Mutations in a nanobody designed against a BrnT family toxin

Target, a BrnT family toxin from Hyphomicrobiales: MKRGDIIFEWDEAKRERTRLDRGLDFADAPLFFDGRKIVVIPSPRDGEERWRTIAKIEGAYYALIWMWRGDVLRVISMRRAHAGEERAHRTIHGE

Starting nanobody (VHH): EVQLVESGGGLVQAGGSLRLSCVASGIDFDLFVFAWYRQPPGNERDWVATIDGDDTYYADSVKGRFTVSRDNAKNTLYLQMNSLEPEDTATYYCWDASRFIWGQGTLVTVSS

Predicted starting complex, target first:
Amino acid sequence: MKRGDIIFEWDEAKRERTRLDRGLDFADAPLFFDGRKIVVIPSPRDGEERWRTIAKIEGAYYALIWMWRGDVLRVISMRRAHAGEERAHRTIHGE
Amino acid sequence: EVQLVESGGGLVQAGGSLRLSCVASGIDFDLFVFAWYRQPPGNERDWVATIDGDDTYYADSVKGRFTVSRDNAKNTLYLQMNSLEPEDTATYYCWDASRFIWGQGTLVTVSS
Repeated sequence: MKRGDIIFEWDEAKRERTRLDRGLDFADAPLFFDGRKIVVIPSPRDGEERWRTIAKIEGAYYALIWMWRGDVLRVISMRRAHAGEERAHRTIHGE
Repeated sequence: EVQLVESGGGLVQAGGSLRLSCVASGIDFDLFVFAWYRQPPGNERDWVATIDGDDTYYADSVKGRFTVSRDNAKNTLYLQMNSLEPEDTATYYCWDASRFIWGQGTLVTVSS
């Protein structure tokens, strides 16, 4: 599904730390929503729903942690997928 | 194409109950994650409840009063709302998290 009108937001300091520590950039979050095969896992915290989206990007698996803030998609974290998350993606999509 | 259609909203007195339905068409219901969100008048959309298989999760404000469930044979998601309060007044939306699809919403008004 393509959502060219999705507005993304994030904590800029956390974006910079993620770039420095992991080589990943929150600005790449739209790749998780460009119509590629994904797995979505609920990840609720403290009475709020957070979402964990697993995607394969350029041969590797990544996880995006995000939530709705009104109509805005708030990026919370981005990392390489754990082995179980990678397995879930492969199992669901027959890889 | 895939559509989600909510129903069951209406006017109810505080302390009353309603059951909302969300009927999915054009999709296989049983492998996907669904949620209910609500938008009170003049406010932002807030999370209510999530269902993922047999796992259910609830916002603190609705725990013990609301129950989310599904019937895969009917491609229908339910939200049972008990002990309704005026603060529950909102347009309620079902959302297919896996396919990023919103329903059109159904209005619930809780009067004192």

The site spans target strand residues V40, P42, W51, W66, W68 and L73, helical F33, and loop residues including R3, I6 and E49. The nanobody meets it with all three CDRs and framework residues Y37, E44, W47 and W102. Numbering is sequential along each chain, not an antibody scheme. All structures and binding effects are computational predictions, not experimental measurements.

Mutations refer to the binder. Each mutant is built on and compared with the baseline, the best design so far, and its mutations are kept only if it improves on that design.

The T50R/R99F mutant looks like a large step backward in predicted binding. In CDR2, T50 lies against target P42, E49 and W51 and hydrogen-bonds to E49, while R99 in CDR3 has no stable contact. The mutant cannot be placed reliably. Arginine may be too long for the threonine's space, despite the acidic neighbor.

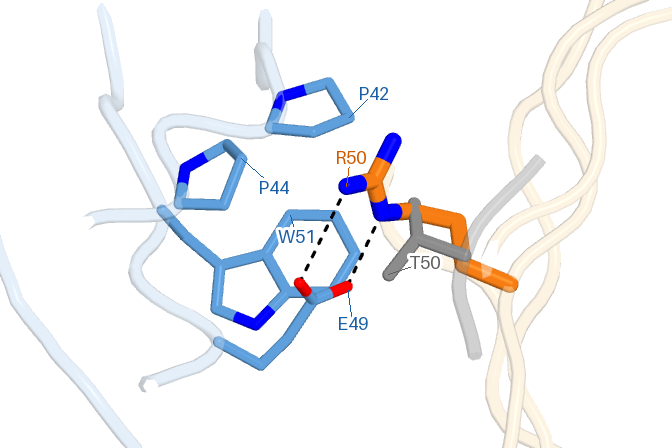
T50R near target P42, E49 and W51, with the old side chain gray, the new one orange and target residues blue. These views use one predicted model apiece and draw its polar contacts as dashes; the description keeps to bonds found in a majority of the models.

For Y57G/A97P/S98G, the predicted consequence for complex formation is a gain, and this becomes the baseline. In CDR3, P97 keeps alanine's contact with target W51 and adds V40, while position 98 still only grazes I38 and V40. CDR2 position 57 gives up target P42 and P44, and binder W95 and F100 lose W66. Proline may add nonpolar contact and stiffen the loop, but its contribution is not isolated.

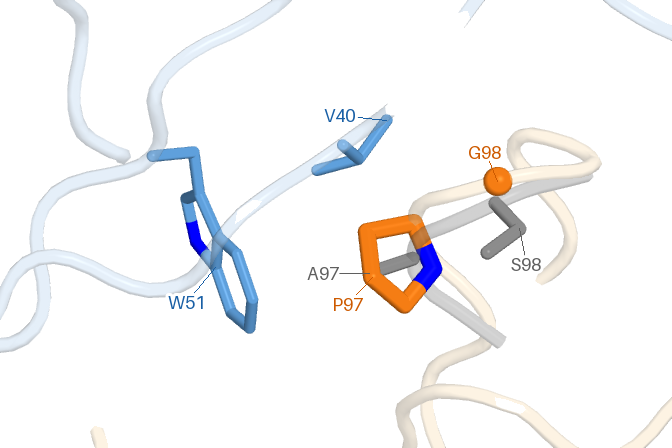
A97P and S98G beside target V40 and W51.

Per the model, D52Y/G98L probably boosts affinity, and both mutations are carried forward. In CDR2, Y52 reaches target I41 as well as P42, which aspartate already touched. L98 rests against target I38, which glycine only brushed. Both plausibly help by covering hydrophobic surface.

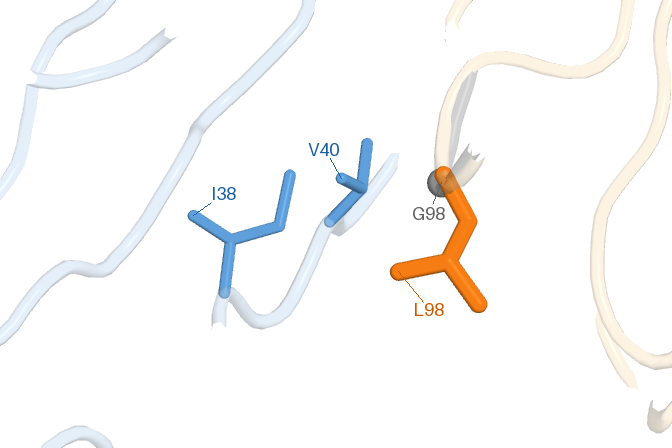
G98L beside target I38 and V40.

Upon A35E/Y52W/P97K, the complex is predicted to form far less readily. A35 in CDR1 and P97 both adjoin target W51, and Y52 covers I41 and P42. No dependable pose remains. Burying charges where small nonpolar residues meet a tryptophan is a likely cost, and the larger ring at 52 may add to it.

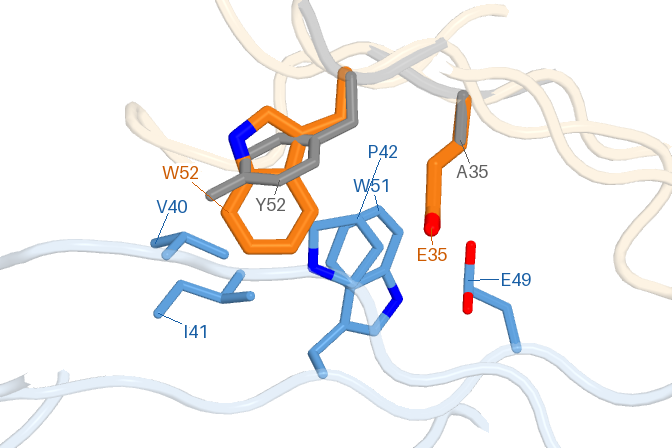
Y52W and A35E laid onto the earlier design's pose, near target I41, P42, E49 and W51.

T50K/P97V makes predicted binding much weaker. The mutations remove the threonine that hydrogen-bonds to target E49 and the proline against V40 and W51, and the binder's placement becomes uncertain. As with arginine, a positive charge near E49 appears insufficient to make up for the accompanying changes.

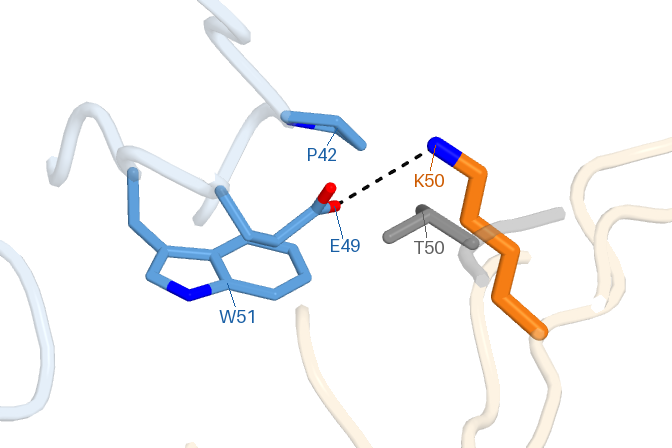
T50K near target P42, E49 and W51.

The W95R/R99I/F100L mutant looks like a major setback in the model. In the baseline CDR3, W95 contacts target W51 and W68, the R99 backbone hydrogen-bonds to R3, and F100 nestles among R3, I6, F33, W66, W68 and L73. The mutant has no well-defined pose, possibly because both aromatic side chains leave this largely hydrophobic surface at once.

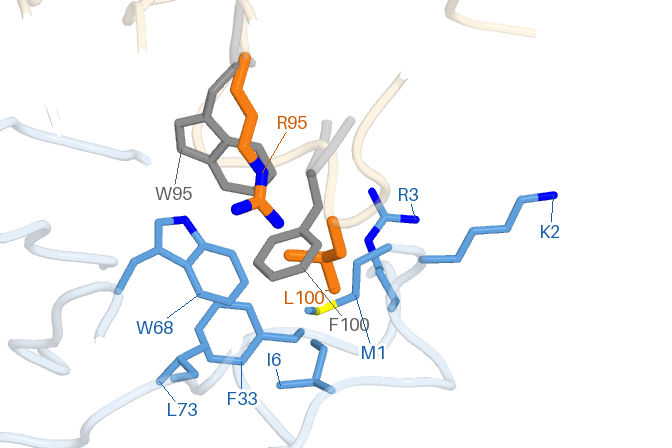
F100L and W95R laid onto the earlier design's pose, near target R3, I6, F33, W68 and L73.

For P97F/R99W, the computed consequence is a large loss. The model cannot settle on a binding position. Phenylalanine may crowd target V40 and W51 where proline fitted. The bond from position 99 to target R3 uses the backbone, so the contacts do not reveal tryptophan's part.

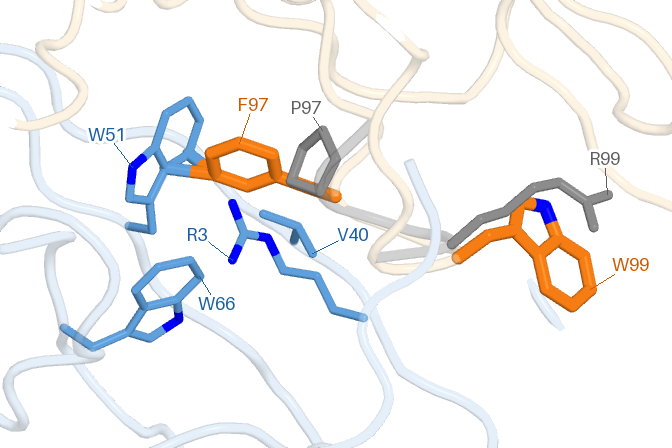
P97F and R99W near target R3, V40, W51 and W66.

According to the model, L98T/F100L probably lowers affinity. T98 only skims target I38 and V40, where leucine leaned on I38. L100 keeps target F33 and W66 but loses R3, I6, W68 and L73. Both smaller side chains seem to leave hydrophobic surface uncovered.

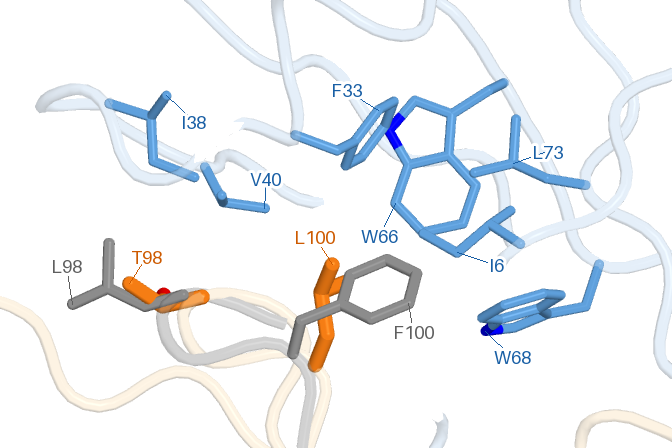
F100L and L98T among target F33, I38, V40, W66 and W68.

With T50Y/F100R, the modelled complex forms much less readily. No reliable new contacts can be assigned. Tyrosine brings bulk to threonine's place beside target P42 and E49, while arginine brings positive charge to a greasy pocket bordered by target R3. Either could disrupt the fit.

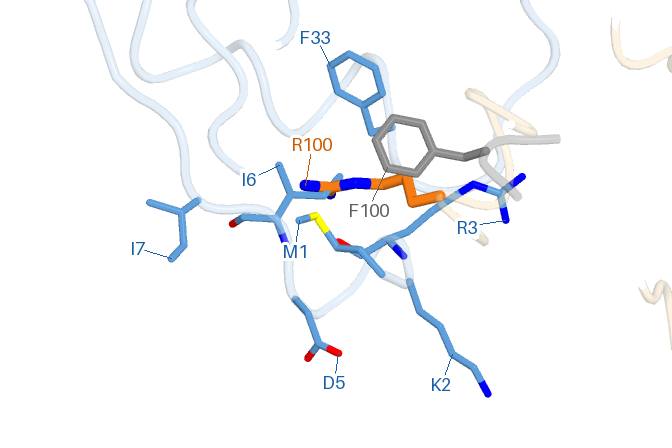
F100R laid onto the earlier design's pose, near target R3, I6 and F33.

Y52P/P97A/F100Y makes computed binding far weaker. The pose is unresolved. The mutations remove the ring over target I41 and P42, restore the original alanine beside W51, and add a hydroxyl to the ring in the pocket. Proline may also distort CDR2, but these effects cannot be separated.

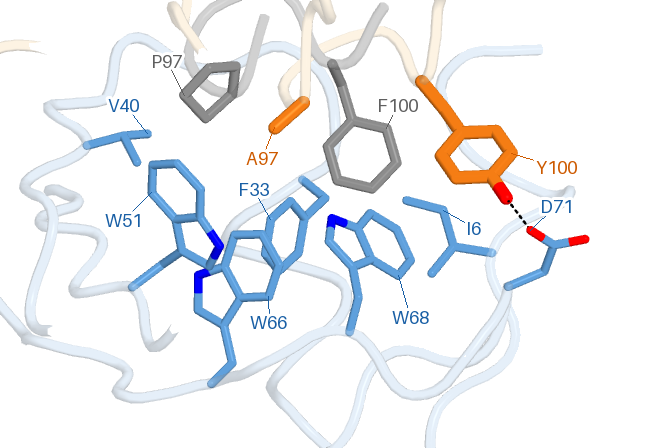
F100Y and P97A near target F33, V40, W51, W66 and W68.

The A59P/F100I mutant looks much worse in the predictions. CDR2 position 59 stays in marginal contact with target G47, whereas I100 retains only F33 from the pocket. Branched isoleucine probably fills this space less well than a flat ring, although a backbone effect of proline is not excluded.

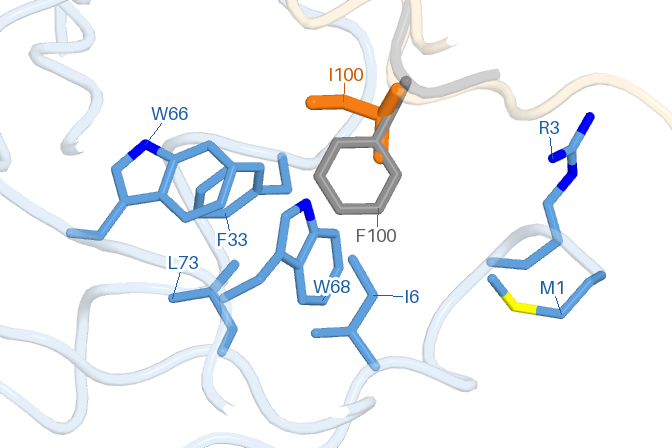
F100I among target I6, F33, W66, W68 and L73.

For L98I/F100Y, the predicted result is a large loss of binding. I98 shifts from target I38 to V40, and Y100 keeps the pocket contacts except R3. Binder W95 gains target W66, while binder E44 loses a hydrogen bond to the G70 backbone. These modest changes do not fully explain the drop; burying the hydroxyl may be costly.

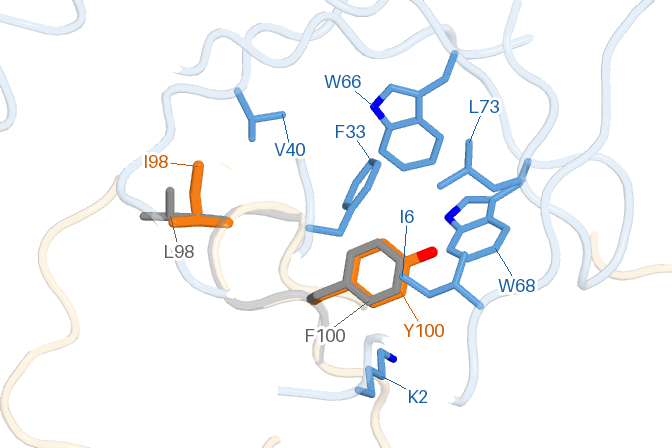
F100Y and L98I near target I6, F33, V40, W66 and W68.

Per the model, Y52K/A59F/F100L probably lowers affinity sharply. K52 keeps target P42 but loses I41, and F59 hardly meets G47 despite its size. L100 touches only target R3 and F33, again suggesting that leucine underfills the pocket.

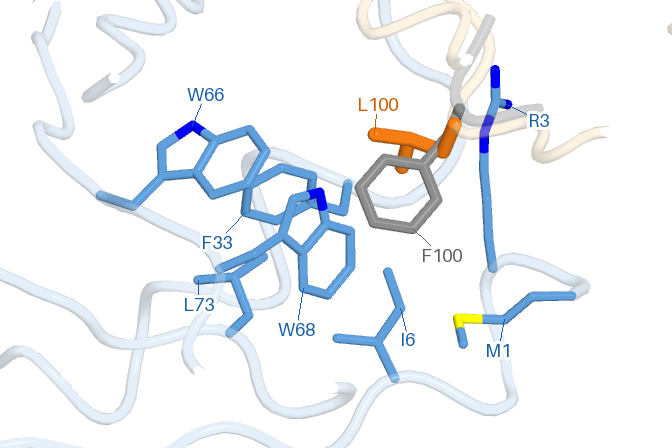
F100L among target R3, I6, F33, W66 and W68.

Upon V33N/F34M, the complex is expected to form more readily, and this becomes the baseline. In CDR1, N33 trades valine's contact with target W51 for a hydrogen bond to the V40 backbone. A short amide suits an available backbone group on a strand, making this a plausible source of the gain. Position 34 has no lasting target contact before or after, though it could act indirectly.

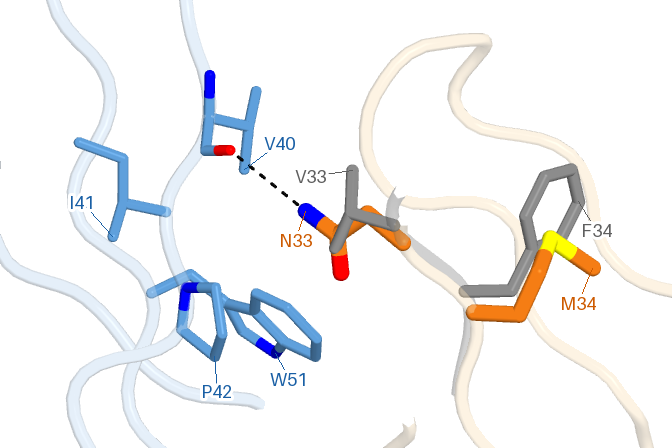
V33N and F34M near target V40, I41, P42 and W51.

N33F/L98S makes predicted binding far weaker. The binder loses its defined position. Phenylalanine cannot supply asparagine's side-chain bond to target V40. Serine could in principle keep the backbone bond from position 98 to target R3, but is probably too small and polar to cover I38.

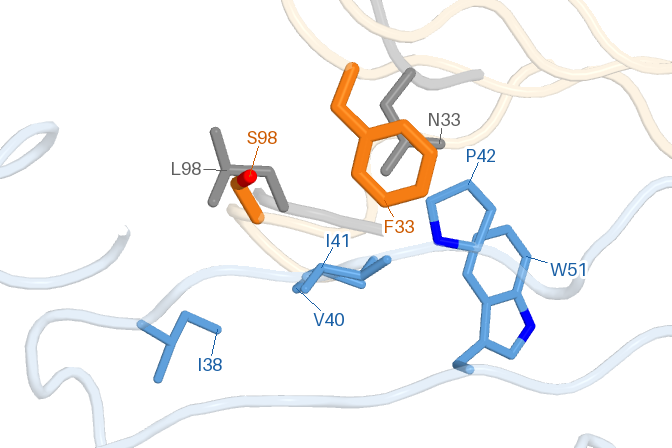
N33F and L98S near target I38, V40 and W51.

The Y52S/P97A/F100H mutant looks like a substantial decline in modelled binding. S52 keeps target P42 but loses I41, while A97 still meets V40 and W51. H100 holds target I6, F33 and W68 but loses R3, W66 and L73, although binder W95 picks up W66. The smaller, more polar residues at 52 and 100 likely cover their patches less well.

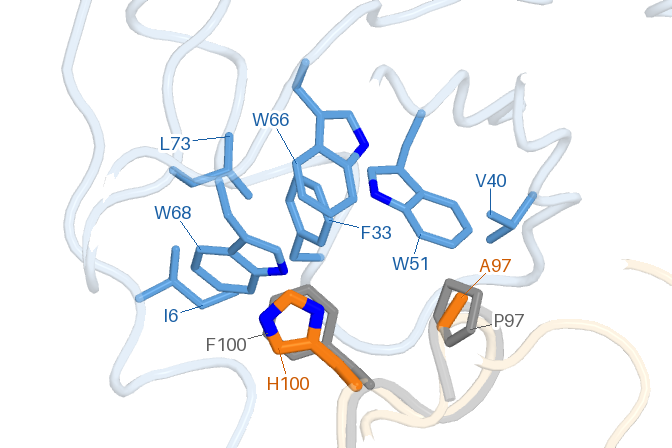
F100H and P97A near target I6, F33, V40, W51 and W68.

For Y52F/P97G/F100N, the predicted effect on complex formation is a large loss. No trustworthy pose emerges. Phenylalanine preserves the ring that faced target I41 and P42, so the likelier causes are a floppy glycine beside V40 and W51 and a small polar amide in the hydrophobic pocket.

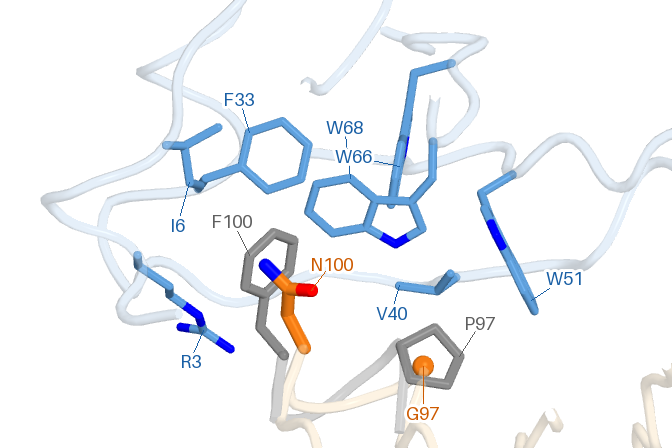
F100N and P97G laid onto the earlier design's pose, near target F33, V40, W51, W66 and W68.

The best design is the baseline established by V33N/F34M. It carries V33N, F34M, D52Y, Y57G, A97P and S98L, has a confidently modelled interface, and is predicted to bind far better than the starting nanobody.

Final sequence: EVQLVESGGGLVQAGGSLRLSCVASGIDFDLFNMAWYRQPPGNERDWVATIYGDDTGYADSVKGRFTVSRDNAKNTLYLQMNSLEPEDTATYYCWDPLRFIWGQGTLVTVSS

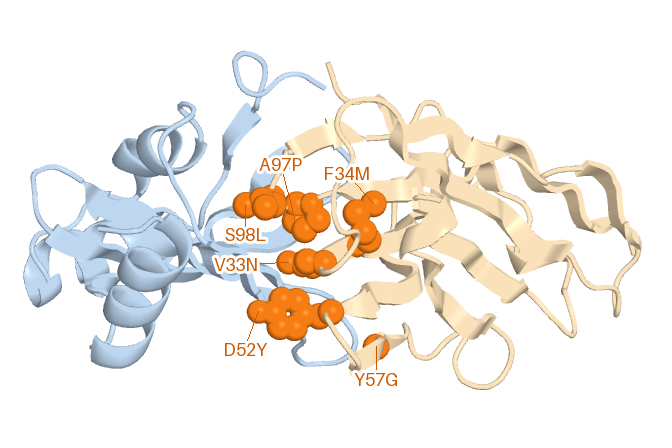
The final complex, with the target pale blue, the binder pale orange and side chains that differ from the start as orange spheres.

The predictions favor a binder that covers this target's hydrophobic surface with closely fitting side chains. Binder F100 occupies the pocket formed by target R3, I6, F33, W66, W68 and L73, and every mutant replacing it fares worse, even with tyrosine. Binder W95 and Y37 engage target W51 and W68, with compact A35 and P97 alongside W51. Leucine at 98 suits target I38, and tyrosine at 52 suits I41 and P42.

The favored polar contacts come from short side chains and the main chain: binder N33 to the target V40 backbone, T50 to E49, and the backbone at 98 and 99 to R3. The predictions argue against long or bulky residues at 50, charges beside target W51, bulk at 33 or 97, and smaller or more polar residues at 52, 98 and 100. Because every mutant combines mutations, these preferences are inferences from patterns rather than isolated effects.